Substitutions in a nanobody designed against a YcxB family protein

The target was a YcxB family protein from Clostridium perfringens, or possibly one domain of it: MKDNILTLDEKGIVNEDDNILLKLKWNGVHKVSIIDKYIFIFIDELRAIVFPNDAFKSEEEKKKFLDIIYRYMNKEKIKIDI

The starting design was a nanobody (VHH) of 121 residues: QVQLVESGGGLVQAGGSLRLSCAASGYTSSIFMMGWFRQAPGKEREGVAAMIRSSGGTLYADSVKGRFTISRDKGKNTVYLQMDSLKPEDTATYYCAAAEVRGGLLEYRHWGQGTQVTVSS

The two are predicted to dock like this:
Amino acid sequence: MKDNILTLDEKGIVNEDDNILLKLKWNGVHKVSIIDKYIFIFIDELRAIVFPNDAFKSEEEKKKFLDIIYRYMNKEKIKIDI
Amino acid sequence: QVQLVESGGGLVQAGGSLRLSCAASGYTSSIFMMGWFRQAPGKEREGVAAMIRSSGGTLYADSVKGRFTISRDKGKNTVYLQMDSLKPEDTATYYCAAAEVRGGLLEYRHWGQGTQVTVSS
Repeated sequence: MKDNILTLDEKGIVNEDDNILLKLKWNGVHKVSIIDKYIFIFIDELRAIVFPNDAFKSEEEKKKFLDIIYRYMNKEKIKIDI
Repeated sequence: QVQLVESGGGLVQAGGSLRLSCAASGYTSSIFMMGWFRQAPGKEREGVAAMIRSSGGTLYADSVKGRFTISRDKGKNTVYLQMDSLKPEDTATYYCAAAEVRGGLLEYRHWGQGTQVTVSS
């Protein structure tokens, strides 16, 4: 079994497993929604990268992940619903 | 194979209410999220509300937040859209849709035939 790797930095977002490589620049992100135990990174109204909260190894890793999103995203595109 | 059947559309005066239903059948274990989209003539289709199947977590378009409520029947694969305080701009064909997640990517792959909601002033 292979794990998906999600990498965020100043250039954007990379989602990768054995068969698929998806690279998304920050300007290509339609919106980010944070709901319950999931983070959705929408490419458009119909498609999103889905990242469950329990995939983080620690709360520190989750905080770093969210800090990067807040740093590089327009705050108006970030929605937090519970 | 997943089938979605909507019901509950109609004609209503502004300020009124309608409740839409969508029943999913077939191989529903593949469904990650169910939701409602709408499209008015000459406009792009837009998302209205959605619910994560496992957790019950919800998403709403800003234009309907506080007026529309998505809910479900846990004993059946049915979602509902309660639409209150309806406005003429809510007039559209409403579609039920179901999304799957494959390789970490969510896509809406199953669609109902649509039900018309008309809000008169």

Residues are numbered sequentially along each chain, without an antibody numbering scheme. All structures and effects were computed, the effects by comparing predicted interfaces, and none was measured.

The site lay mainly on the target's strands. The binder's CDR1 and CDR2 covered a hydrophobic patch formed by target I35, Y38, F40 and V50, while CDR3 made backbone hydrogen bonds with target L46, A48 and V50. From the framework, F37 and W111 rested on target L46, and D62 formed a salt bridge with target K79. Each variant was built on and compared with the best design so far, termed the reference. Substituted residues are always the binder's, and their contact partners the target's.

1. The first variant combined F32I, I52F and T58V. F32 had packed against target Y38, F40 and V50, and I52 against I35, Y38 and F40, whereas T58 only grazed I35 and D81. Under these substitutions, predicted affinity moved downward, and the starting design remained the reference. I32 no longer reached V50, and F52 exchanged Y38 for F42. The binder shifted, gaining contacts with target D36 and L46 but losing those of its own M33 and L59 and the D62 salt bridge. Redistributing bulk over the patch may have unseated it.

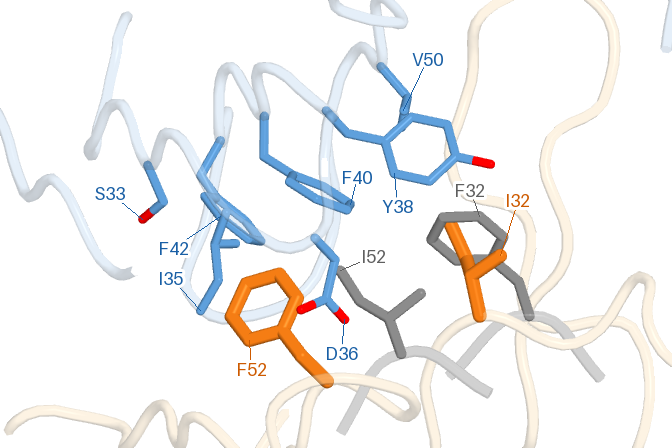
I52F and F32I near target I35, Y38, F40 and V50, with old side chains in gray, new ones in orange and target residues in blue. Each close-up shows one of several predicted models, with close polar atoms joined by dashes; the discussion ignores those that don't recur across predictions.

2. S55G, L59M and Y108F were introduced together. S55 had hydrogen-bonded to target D36, L59 had touched I35, and Y108 had both packed and paired its backbone with L46. Their effect was to raise predicted affinity, and this variant became the reference. G55 made no stable contact and F108 kept both interactions with L46, while M59 extended across S33, F40, F42 and D81. Binder L105 also gained target I49, although F32 lost V50. The reach of the flexible methionine was a plausible source of the gain, but its contribution was not isolated.

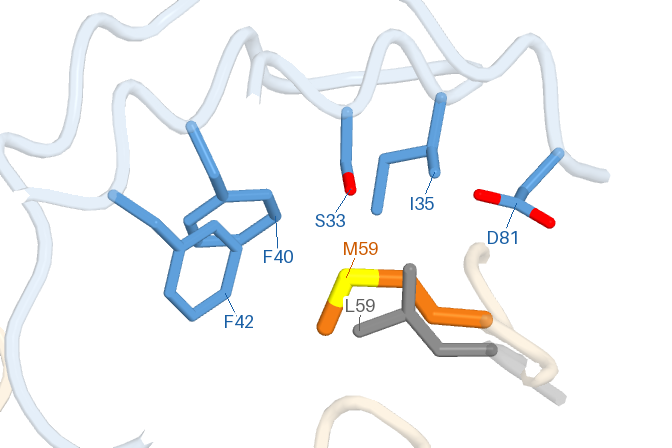
L59M beside target S33, I35, F40, F42 and D81.

3. L106F altered a CDR3 residue that packed against target F40, A48 and V50 and shared a backbone hydrogen bond with A48. With this substitution, predicted binding weakened, and leucine was retained. The phenylalanine preserved these contacts and added F42, but binder V101 lost target V50 and binder L105 lost target A48. The larger ring probably gained its contact by displacing neighbouring parts of the loop.

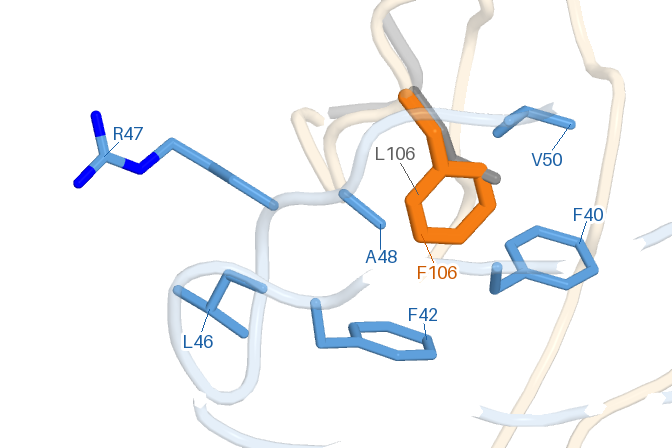
L106F among target F40, F42, A48 and V50.

4. I52V shortened a CDR2 side chain that, in the reference, lay against target I35 and Y38. Under I52V, computed affinity moved upward, and the substitution was carried forward. Valine touched only Y38, but binder G56 gained a backbone hydrogen bond with target K37, and M59 now reached I35. Removing one carbon seemingly allowed the rest of CDR2 to settle more closely on the target.

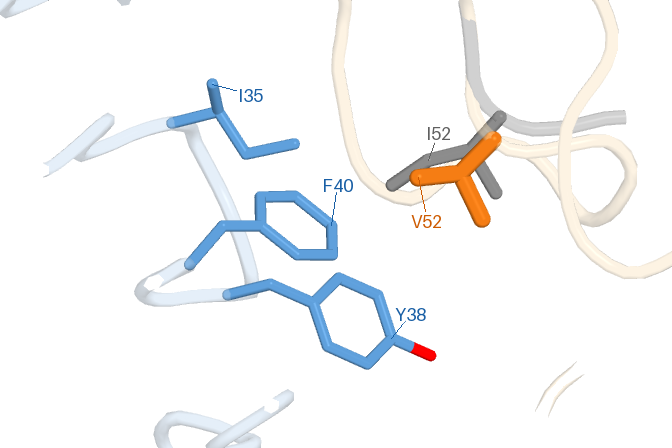
I52V next to target I35, Y38 and F40.

5. G56H, T58Y and M59L all fell in CDR2. G56 had provided the backbone bond to target K37, T58 had been marginal, and M59 had spanned S33, I35, F40, F42 and D81. Together they lowered predicted affinity and were not kept. H56 packed against K37 without the hydrogen bond, and L59 lost S33 and I35. Y58 made a new backbone bond with I82, and binder V101 moved from target V50 to M1. The new contacts apparently failed to offset the losses.

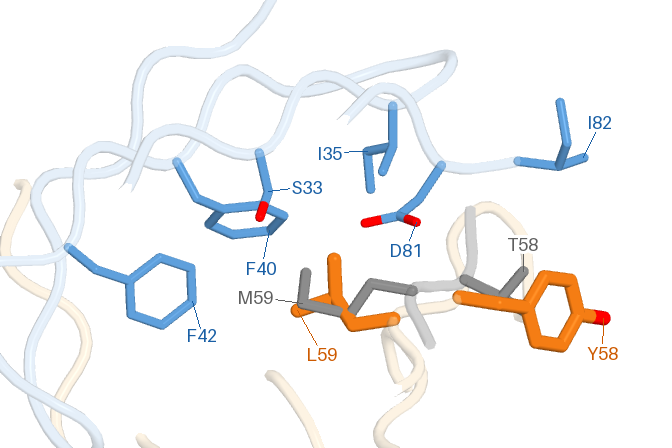
M59L and T58Y near target S33, I35, F40, F42, D81 and I82.

6. M59L was next combined with L105F and E107D. Besides the broad contacts of M59, the reference had L105 against target I49 and E107 against R47. With these changes, modelled binding weakened, and the reference stood. L59 lost D81, D107 stayed on R47, and F105 spread over L22, I43, R47, A48 and I49. Given this extensive new packing, the contacts did not readily explain the decline.

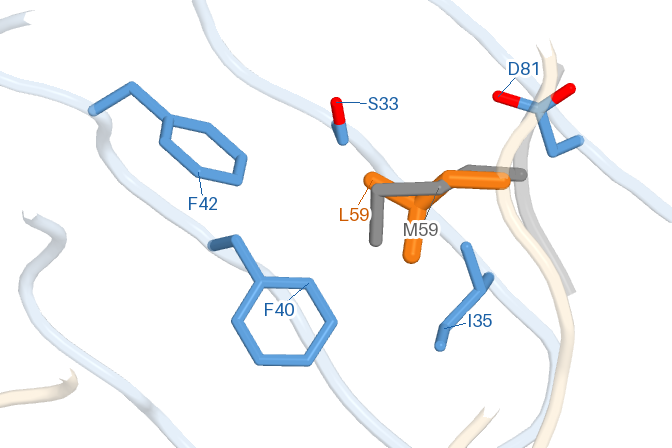
M59L with target S33, I35, F40, F42 and D81.

7. V52L replaced the valine that touched target Y38. Under V52L, predicted affinity moved downward, so valine stayed. Leucine reached I35 as well as Y38, but binder M59 lost I35 and the bond between binder G56 and target K37 disappeared. The gains that had accompanied I52V were thus reversed, suggesting that a larger side chain crowded the loop.

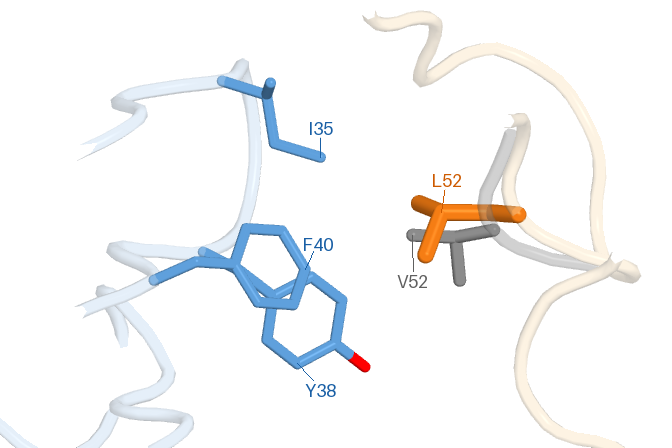
V52L beside target I35, Y38 and F40.

8. V52T, G104R and L106Y were made together. V52 had touched target Y38, G104 had paired with the backbone of V50, and L106 had sat among F40, A48 and V50. The result was a large fall in predicted affinity, and the variant was discarded. It could not be placed reliably on the target, so no contacts could be assigned. Hydroxyl groups at two hydrophobic contacts may have been unfavorable, as may the bulk of tyrosine or arginine.

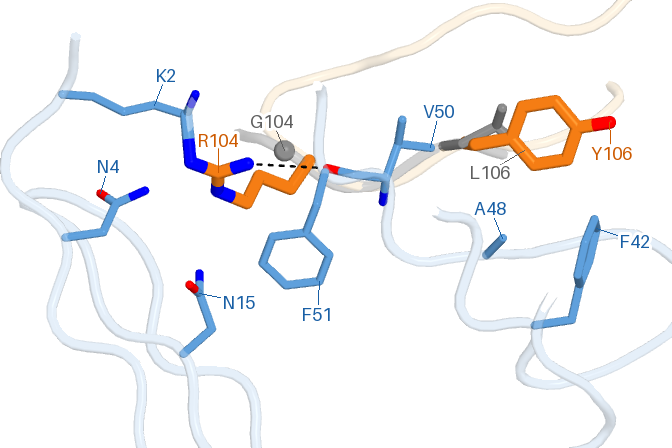
L106Y and G104R near target N4, N15, F42, A48, V50 and F51.

9. The next variant carried M34E, G104L and L105R. M34 had no persistent target contact, G104 offered only its backbone bond to V50, and L105 lay against I49. With these substitutions, predicted binding improved, and all three entered the reference. L104 kept the bond and added packing against target N4, L6 and F51. R105 packed on I20 and hydrogen-bonded to N15 and to the backbones of N15 and I20, while E34 made no stable contact. Binder F32 regained target V50 as V101 lost it. The gain probably came from CDR3 engaging new surface through both hydrophobic and polar groups, although the substitutions were not separated.

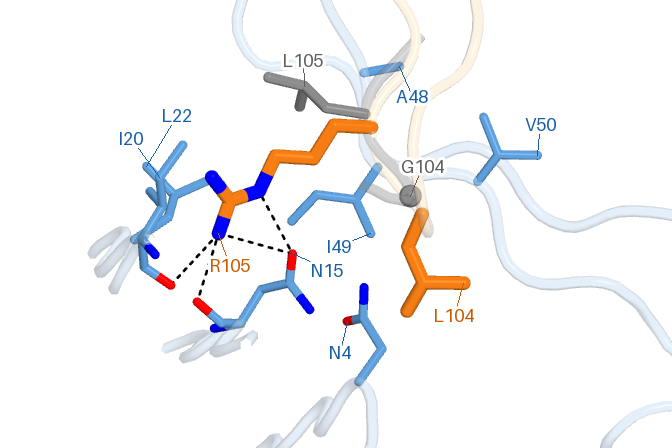
L105R and G104L near target N4, N15, I20, I49 and V50.

10. V52D, L104F and L106G changed three aliphatic residues, which had contacted target Y38, the N4/L6/F51 surface and the F40/A48/V50 surface, respectively. Under this combination, predicted affinity dropped steeply, and the reference was unchanged. No dependable binding geometry emerged. Placing a charge by Y38 and removing the side chain at 106 would both be expected to undermine hydrophobic packing, leaving the effect of F104 unknown.

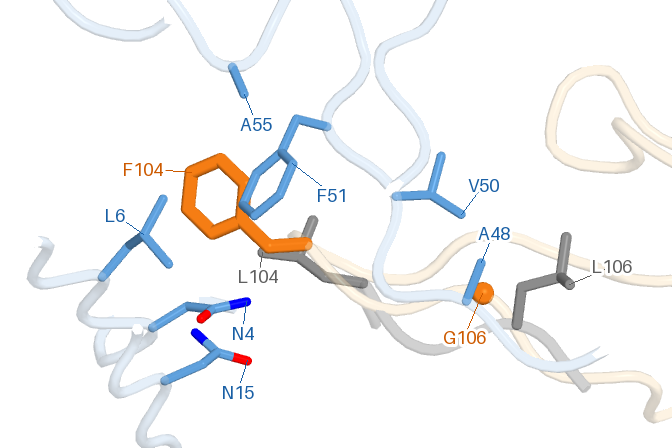
L104F and L106G near target N4, L6, A48, V50 and F51.

11. T58A, V101A and F108W were then combined. T58 only brushed target I35 and D81, V101 had no lasting contact, and F108 packed and hydrogen-bonded with L46. These substitutions greatly lowered predicted affinity and were dropped. The alanines contributed little, and W108 kept both interactions with L46, but binder G47 lost a backbone hydrogen bond to target E45. Tryptophan may have strained the fit around L46, though so small a change in contacts hardly explained the size of the effect.

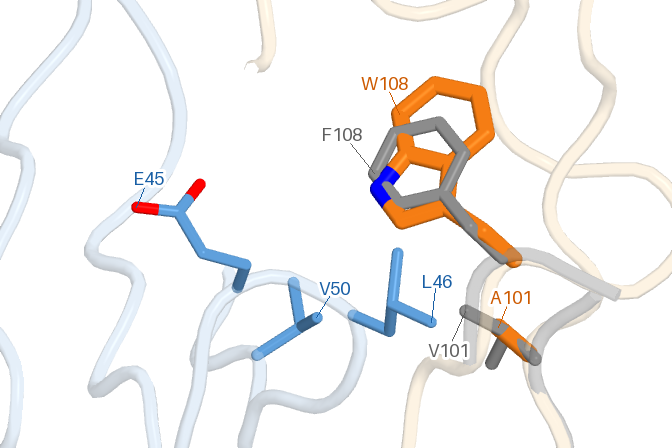
F108W and V101A with target E45, L46 and V50.

12. F32H, R105E and L106Q affected CDR1 and CDR3. F32 had covered target Y38, F40 and V50, R105 had bonded to N15 and I20, and L106 had packed on F40, A48 and V50. With these changes, predicted binding weakened sharply, and none was kept. The position of the binder was too uncertain to assign contacts. Two hydrophobic residues had become polar, and glutamate could not donate hydrogen bonds as arginine had, so any of the three could have contributed.

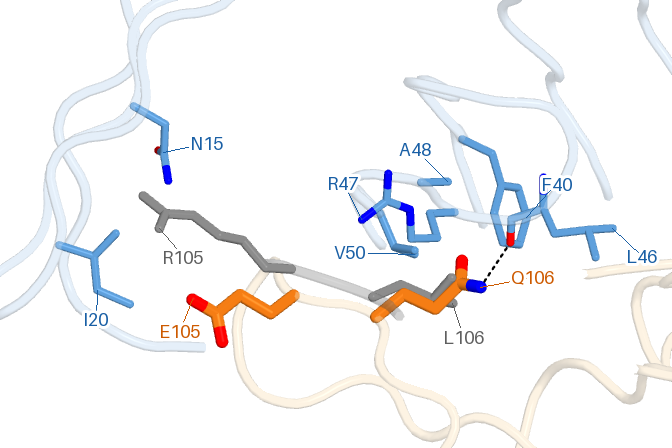
L106Q and R105E near target N15, I20, F40, A48 and V50.

13. G57F and F108L were combined with M59L. G57 had lain just within reach of target I35 and D36, F108 had engaged L46, and M59 had stretched from S33 to D81. Under these substitutions, computed affinity fell substantially, and the reference was retained. F57 packed against target I35, D36, K37 and Y38, but L59 kept only glancing contacts. Backbone bonds were lost between binder G56 and target K37 and between binder L108 and target L46. The ring at 57 may have lifted its neighbours away, with a separate cost possible at 108.

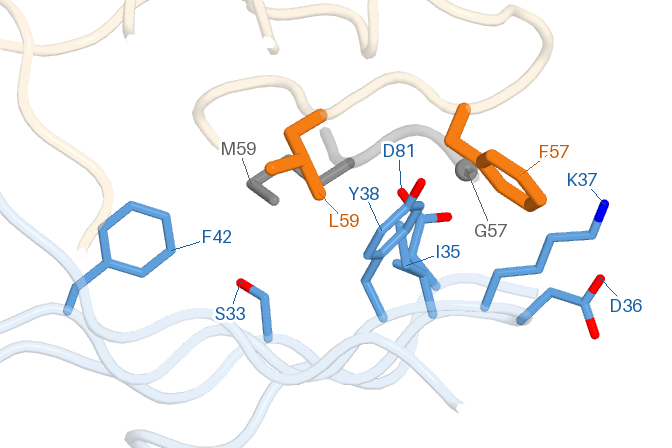
M59L and G57F near target S33, I35, D36, K37, Y38 and F42.

14. V52I restored the starting residue in place of the valine on target Y38. Its effect was to lower predicted affinity, and valine was again kept. Isoleucine contacted I35, Y38 and F40, with no losses apparent elsewhere. The contacts therefore offered no explanation, but the result agreed with the earlier single substitutions in favoring the smaller side chain.

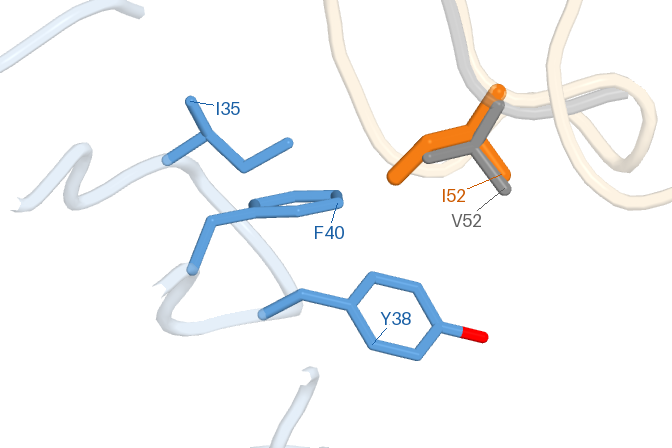
V52I against target I35, Y38 and F40.

15. L104T, E107W and F108V all lay in CDR3. L104 had packed against target N4, L6 and F51, E107 against R47, and F108 against L46. With this set, predicted binding weakened, leaving the reference in place. T104 kept N4 and the backbone bond to V50 but lost L6 and F51, while W107 and V108 retained their predecessors' partners. Reduced hydrophobic packing at 104 was the most evident candidate cause.

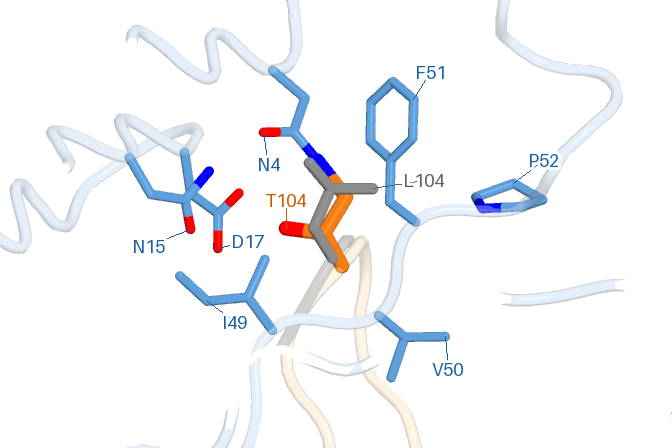
L104T near target N4, V50 and F51.

16. G56K, G57R and F108W replaced the glycine bonded to target K37, the glycine skirting I35 and D36, and the phenylalanine on L46. Under these substitutions, predicted affinity moved far downward, and they were not adopted. K56 made no stable contact, W108 remained on L46, and R57 packed on I35 and formed a salt bridge with D81. The binder shifted, gaining some contacts around target D36, E45 and L46, but its F32, M33 and G47 lost target V50, F40 and E45, respectively. The salt bridge appeared insufficient to compensate for the disturbed core.

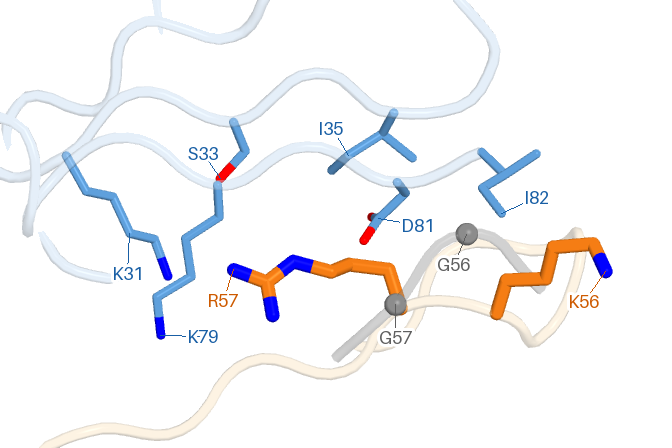
G57R and G56K near target S33, I35, K79 and D81, with the previous binder superimposed on the new pose.

The best design overall was variant 9, which carried M34E, I52V, S55G, L59M, G104L, L105R and Y108F. Its interface was modelled with confidence, and it was predicted to bind far better than the starting design.

Its sequence was: QVQLVESGGGLVQAGGSLRLSCAASGYTSSIFMEGWFRQAPGKEREGVAAMVRSGGGTMYADSVKGRFTISRDKGKNTVYLQMDSLKPEDTATYYCAAAEVRGLRLEFRHWGQGTQVTVSS

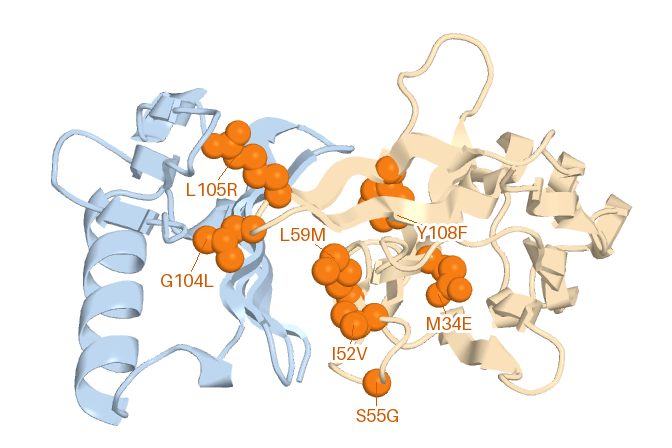
The final complex, with the target in pale blue, the binder in pale orange and side chains that differ from the start as orange spheres.

Overall, the predictions favored closely fitted hydrophobic side chains over target I35, Y38, F40 and V50, supported by CDR3 backbone pairing with L46, A48 and V50. Single substitutions gave the firmest evidence: valine was preferred to isoleucine or leucine at binder position 52, and leucine to phenylalanine at 106. Combined substitutions suggested, less securely, phenylalanine at 32 and 108, a flexible methionine at 59, and glycines at 56 and 57. They also pointed to leucine at 104 against target L6 and F51, and to a long hydrogen-bond donor, arginine, at 105 for target N15 and I20. At the periphery, binder D62 and K65 formed salt bridges with target K79 and D81. The predictions disfavored combinations that placed polar residues at 32, 52 or 106, large side chains at 56 or 57, or tryptophan at 108. Added bulk often made more contacts of its own while worsening the predicted interface as a whole.